The target was a DUF1857 domain-containing protein from Pseudomonadota. Its site combined an aromatic-rich helical stretch with neighbouring strands and loops. The structures and binding outcomes here all came from computation, and none from measurement.

The target sequence was MRFSHLIQINDPLNPLIDPLSREQLWRGLVYRAENPLPFVLGLDDCRIVARTERTLRRELHFGSLTVRDRVTLDPMHRVRYETRAGGGLPASSLVMTIEEPCDGELVVRFDYETLRRAGDAPGEEFYNAFLKKAYVEADIDTIRTIRRLVVENLL

The starting minibinder, 91 residues long, was MELYRLDGDDLELTEEEYRLLVRLFRIGTFHGIPPSAETLVHIVANLHDDEDRDVLRSVRDKLENRGFDHDFPEILYEVSREFRRRRRRRR

Here is the predicted structure of the unmutated complex.
Amino acid sequence: MRFSHLIQINDPLNPLIDPLSREQLWRGLVYRAENPLPFVLGLDDCRIVARTERTLRRELHFGSLTVRDRVTLDPMHRVRYETRAGGGLPASSLVMTIEEPCDGELVVRFDYETLRRAGDAPGEEFYNAFLKKAYVEADIDTIRTIRRLVVENLL
Amino acid sequence: MELYRLDGDDLELTEEEYRLLVRLFRIGTFHGIPPSAETLVHIVANLHDDEDRDVLRSVRDKLENRGFDHDFPEILYEVSREFRRRRRRRR
């Protein structure tokens, strides 16, 4: 399954949106990768098991379930999260890309990909519809959390 | 009572059922990893009310009655069962 959507960060035509700088947004996205607990519902713990300047390898614990991922950072541009197939879970990815389509506009594109075996079974569309809504709501909350951290001077 | 329909399906959900499903999917998913029975069992701690259990059962029954040929009704059954276990141990 592949799914993409955009969240508008800045809109120069909408005075109700407090703008974020690209730098503030970038720091927020990196903060999420390094400190996922405030962002990810149901997450009990995250341990960073290896780090370079541009990558993280993480262990995430959801009760007894352990998810291991690799994060790749392209500074001021993109964060990529990847999991490999294993333990009954499909390979998957999430890419968050900062885009400026016009001067003064700032958006984040969220790209989800799962190498799940496609089924023709009844209800697959119902399942996928709720999955997509869950992604959108999680990503809206990600941006909301970044804005809150900026307001609180924690970024 | 407000009912929700999904495109291509005649399944009607109450607002409570819809919100519970979105919440379960959101808690049970991470970076494109779809919910599994094991994942959803661990989100039971985020279901604080007996009413969430009854709503979950209602959704499962609706899916089974519509003949959904997906693992999801069985996942909802296991979540409901684990919710009963956690409630009995809580002090």

Each mutant was compared with the parent, the best design up to that point, beginning with this one.

The first mutant changed binder L to W at position 21, F to L at 25 and G to A at 32, and was expected to reduce affinity greatly. In the parent, L21 and F25 met the target's aromatic helix around F130, while the G32 backbone hydrogen-bonded to target T114. The mutant could not be placed reliably, so disturbed packing was only a possible cause.

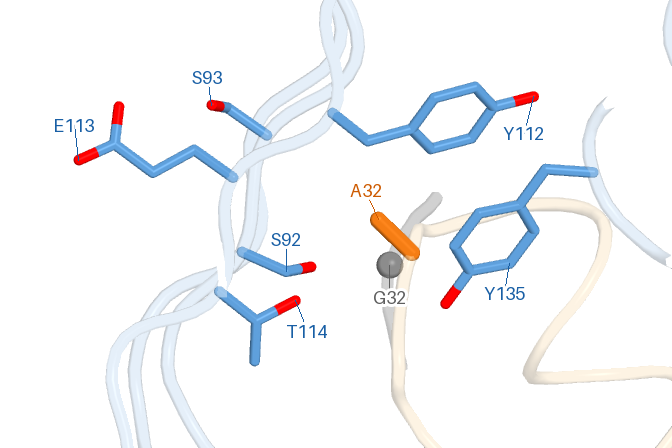
G to A at position 32 near target Y112, T114 and Y135, with the old side chain gray, the new one orange and target residues blue. These views use one predicted model apiece and draw its polar contacts as dashes; only those that persist from model to model count as bonds in the text.

Replacing L with E at position 6, D with P at 9 and L with Y at 21 was expected to reduce affinity sharply. Both leucines had lain against target F126 and F130. No dependable pose emerged, but a charge suits such a greasy patch poorly, and proline can disrupt a strand.

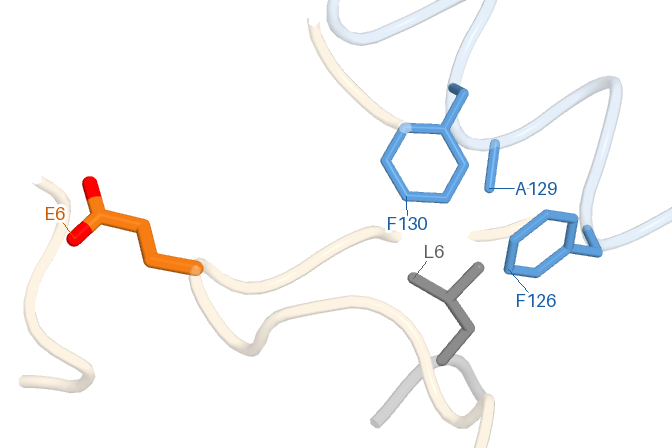
L to E at position 6, overlaid on the parent's pose, with target F126, A129 and F130.

Next came L to M at position 11, R to A at 26 and D to S at 69, with an expected reduction in affinity. Binder R26 had stretched across target A134 and E137 and formed a salt bridge with D141. Alanine offers neither that reach nor that charge, although the uncertain pose left the blame unassigned.

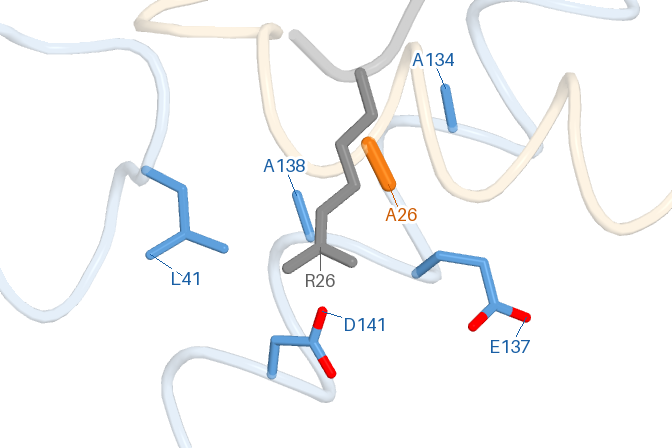
R to A at position 26, with target A134, E137 and D141.

L to N at position 63, paired with D to N at 69, was expected to reduce affinity. Binder L63 had rested on target F126, whereas binder D69 only grazed A121 and P122. The mutant's placement was unresolved, but losing a hydrophobic partner for F126 seemed the likelier cost.

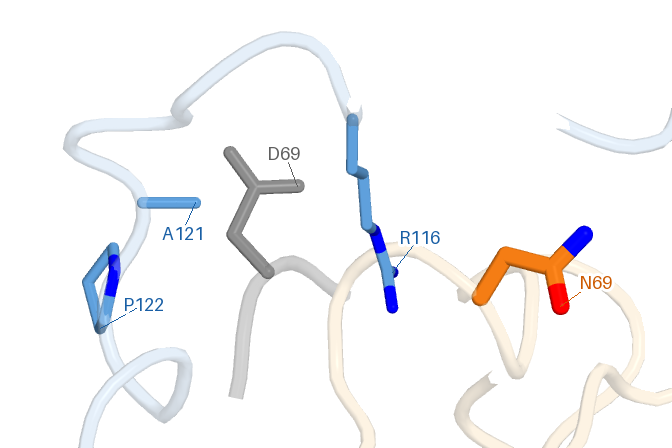
D to N at position 69, overlaid on the parent's pose, with target R116, A121 and P122.

Affinity was expected to fall with F to L at position 25, H to A at 31 and I to L at 33. Binder F25 had contacted target Y127, F130 and L131, H31 had hydrogen-bonded to target R58, and I33 had met target V67 and L89. Without a trustworthy pose, their contributions could not be separated.

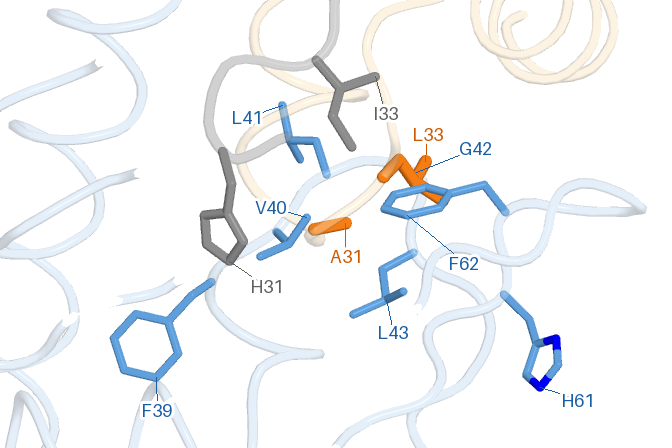
H to A at position 31 and I to L at 33, overlaid on the parent's pose, with target V40, L41 and F62.

F to G at position 30, with H to A at 31, was expected to leave affinity about the same. The binder lost its ring's packing against target V40, L60 and F62, along with the hydrogen bond to R58. However, the G30 backbone now bonded to target R32, and binder P35 reached target L131. The loop apparently compensated by resettling.

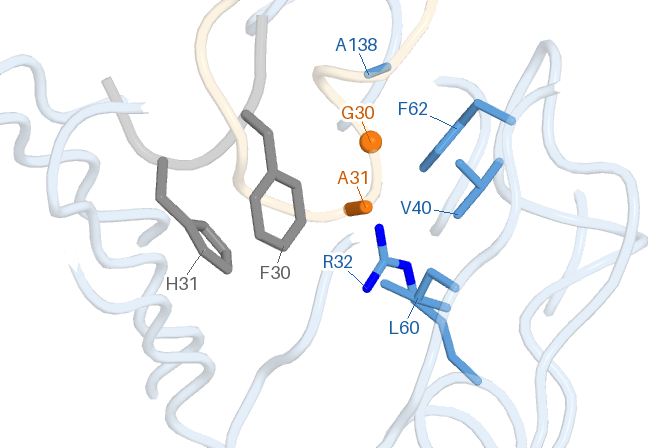
F to G at position 30 and H to A at 31, with the parent overlaid on the new pose, near target R32, L60 and F62.

A mutant carrying I to F at position 27, P to S at 35 and L to P at 63 was expected to reduce affinity greatly. The original residues had touched target L41, Y127 and F126, respectively. No convincing complex was predicted. Proline at 63 may have both bent the binder's helix and deprived F126 of a partner.

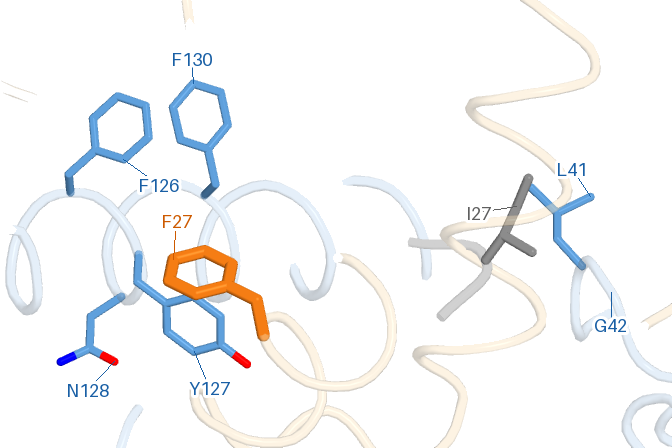
I to F at position 27, overlaid on the parent's pose, with target L41, G42 and Y127.

Combining F to L at position 25, I to N at 33 and D to L at 69 was expected to reduce affinity, and the pose was again uncertain. Asparagine put a polar group where isoleucine had met target V67 and L89. Every mutant with leucine at 25 had also fared worse, suggesting that the ring mattered, though that replacement never came alone.

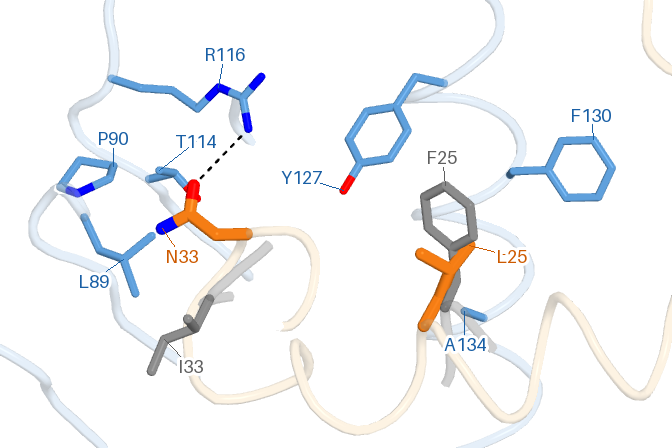
I to N at position 33 and F to L at 25, with target L89, Y127 and F130.

V to M at position 22, T to A at 29 and F to L at 72 were together expected to enhance affinity. Methionine kept valine's contacts with target F130 and E137 and added K133 and A134, plausibly because its longer, flexible chain could lie along the helix. Binder A29 retained target Y135 but lost L131, and L72 still met Y127. This mutant became the parent.

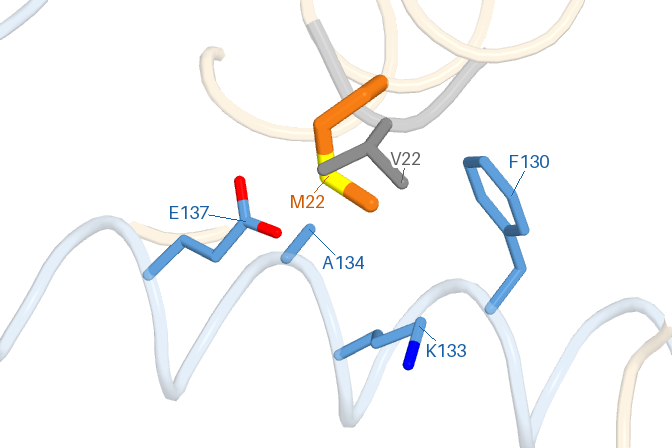
V to M at position 22, with target F130, K133, A134 and E137.

With D to N at position 9 and R to E at 26, a steep drop in affinity was expected. In this parent, binder D9 touched target F126, and R26 still paired with target D141. The mutant had no reliable pose, but glutamate would face a like charge. Both replacements tried at 26 removed the positive charge, a plausible shared cost.

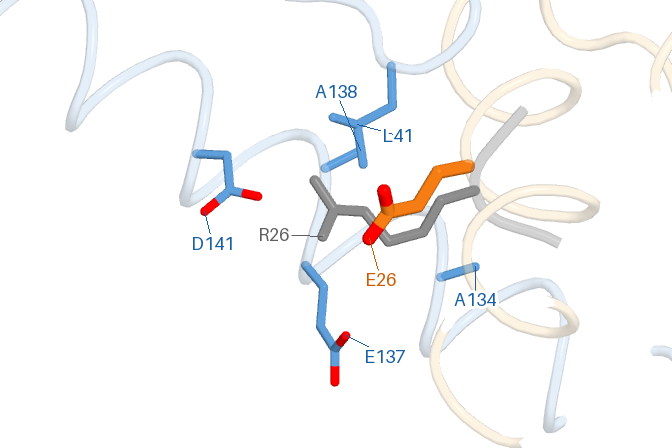
R to E at position 26, with target A134, E137 and D141.

Another mutant brought F to G at position 30, S to K at 36 and I to M at 43, and was expected to enhance affinity. Binder S36 had only brushed target L89, whereas lysine's long hydrocarbon stem lay against both L65 and L89, which may explain the gain. G30 gave up the ring's packing, and M43 made no lasting contact. All three replacements were carried forward.

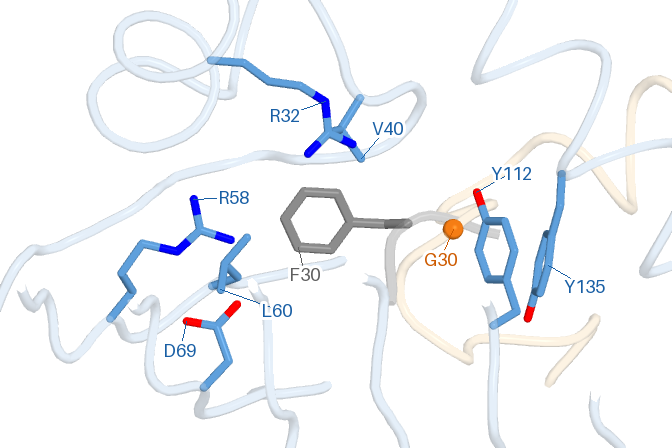
F to G at position 30, with target R32, V40 and L60.

Y to V at position 4, alongside D to N at 7, was expected to enhance affinity. Binder D7 had sat close to the similarly charged target E125. Neutral asparagine touched target P122 and made a backbone hydrogen bond with E125, so relief of repulsion probably helped. Valine kept tyrosine's contacts with F126 and F130 but lost K133. This became the new parent.

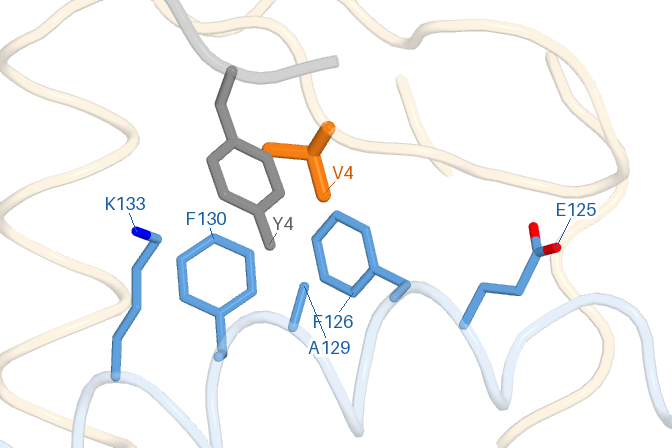
Y to V at position 4, with target F126, F130 and K133.

A large reduction in affinity was expected from D to E at position 10, I to L at 33 and D to A at 71. Leucine kept target F62 but traded L65 for V67 and L89. Binder K36 also lost L65, and E38 lost its backbone bond to target S64. Positions 10 and 71 had little or no contact, so the loop may have depended on isoleucine's shape, though these shifts hardly explained so large an effect.

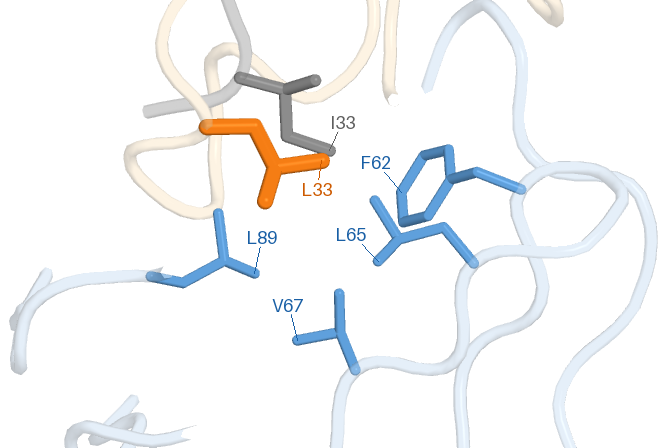
I to L at position 33, with target F62, L65, V67 and L89.

Changing L to A at position 6, A to P at 37 and I to L at 75 was expected to reduce affinity. Alanine settled on target F126, which leucine had only skimmed in this parent, and the other two positions stayed clear of the target. Binder F68 lost its packing on target Y127, and L72 its backbone bond there, suggesting an indirect effect.

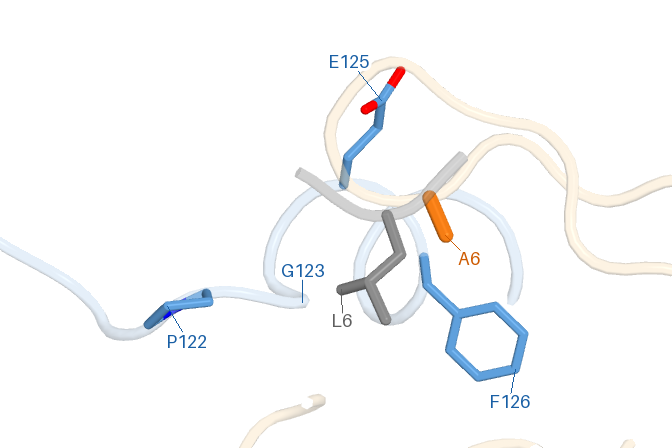
L to A at position 6, with target P122, G123, E125 and F126.

L to V at position 21, I to V at 27 and P to N at 34 were expected to reduce affinity greatly. The binder shifted, and the shorter V21 kept target F130 but lost F126. Binder V27 remained peripheral. N34 hydrogen-bonded to target Y127, where proline had packed, but the surrounding loop lost its bond to Y135 and its hold on L65, perhaps through lost rigidity.

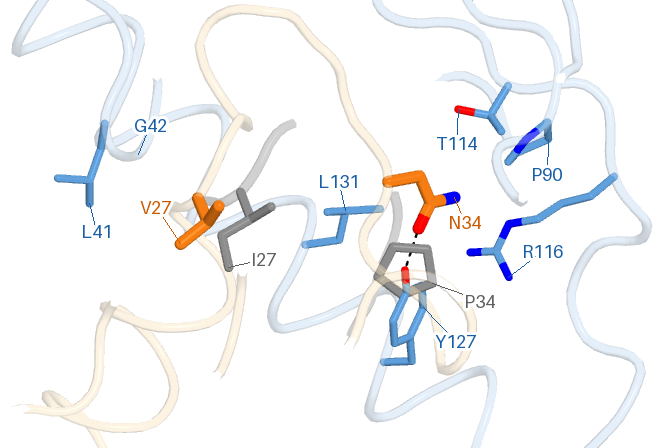
P to N at position 34 and I to V at 27, with the parent overlaid on the new pose, near target L41, T114 and Y127.

The best design overall therefore carried V4, N7, M22, A29, G30, K36, M43 and L72. Its interface was modelled with confidence, and it was expected to enhance affinity greatly over the start.

Its sequence was MELVRLNGDDLELTEEEYRLLMRLFRIGAGHGIPPKAETLVHMVANLHDDEDRDVLRSVRDKLENRGFDHDLPEILYEVSREFRRRRRRRR

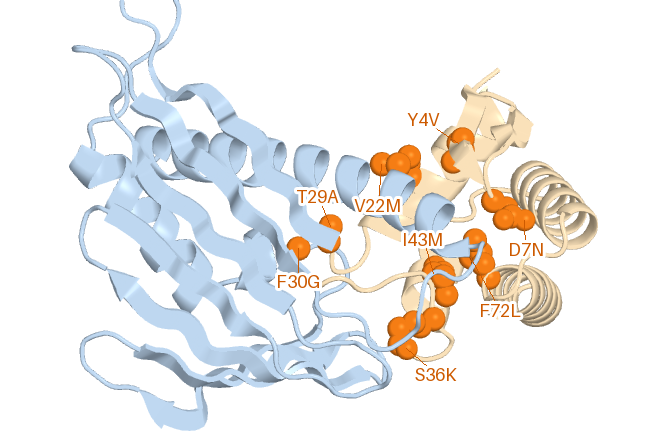
The final complex, with the target pale blue, the binder pale orange and the side chains that differ from the start as orange spheres.

So what did this target want? Since replacements always came in groups, each preference remained an inference. The predictions favored hydrophobic cover over target F126, Y127 and F130, supplied by binder L21, F25, L63, F68 and L72. Leucine seemed the best fit at 21, where mutants with larger or smaller side chains fared much worse. Farther along the target helix, they favored a long nonpolar chain at binder position 22 and arginine at 26, facing target E137 and D141.

In the binder's loop, the predictions favored isoleucine at 33 against target F62 and L65, proline at 34 against Y127, and a long side chain such as lysine at 36 over L65 and L89. Position 30 needed no ring. They argued against acids at binder positions 7 and 26, opposite the target's own acids, against shrinking binder F25, and against a polar residue or proline in place of binder L63.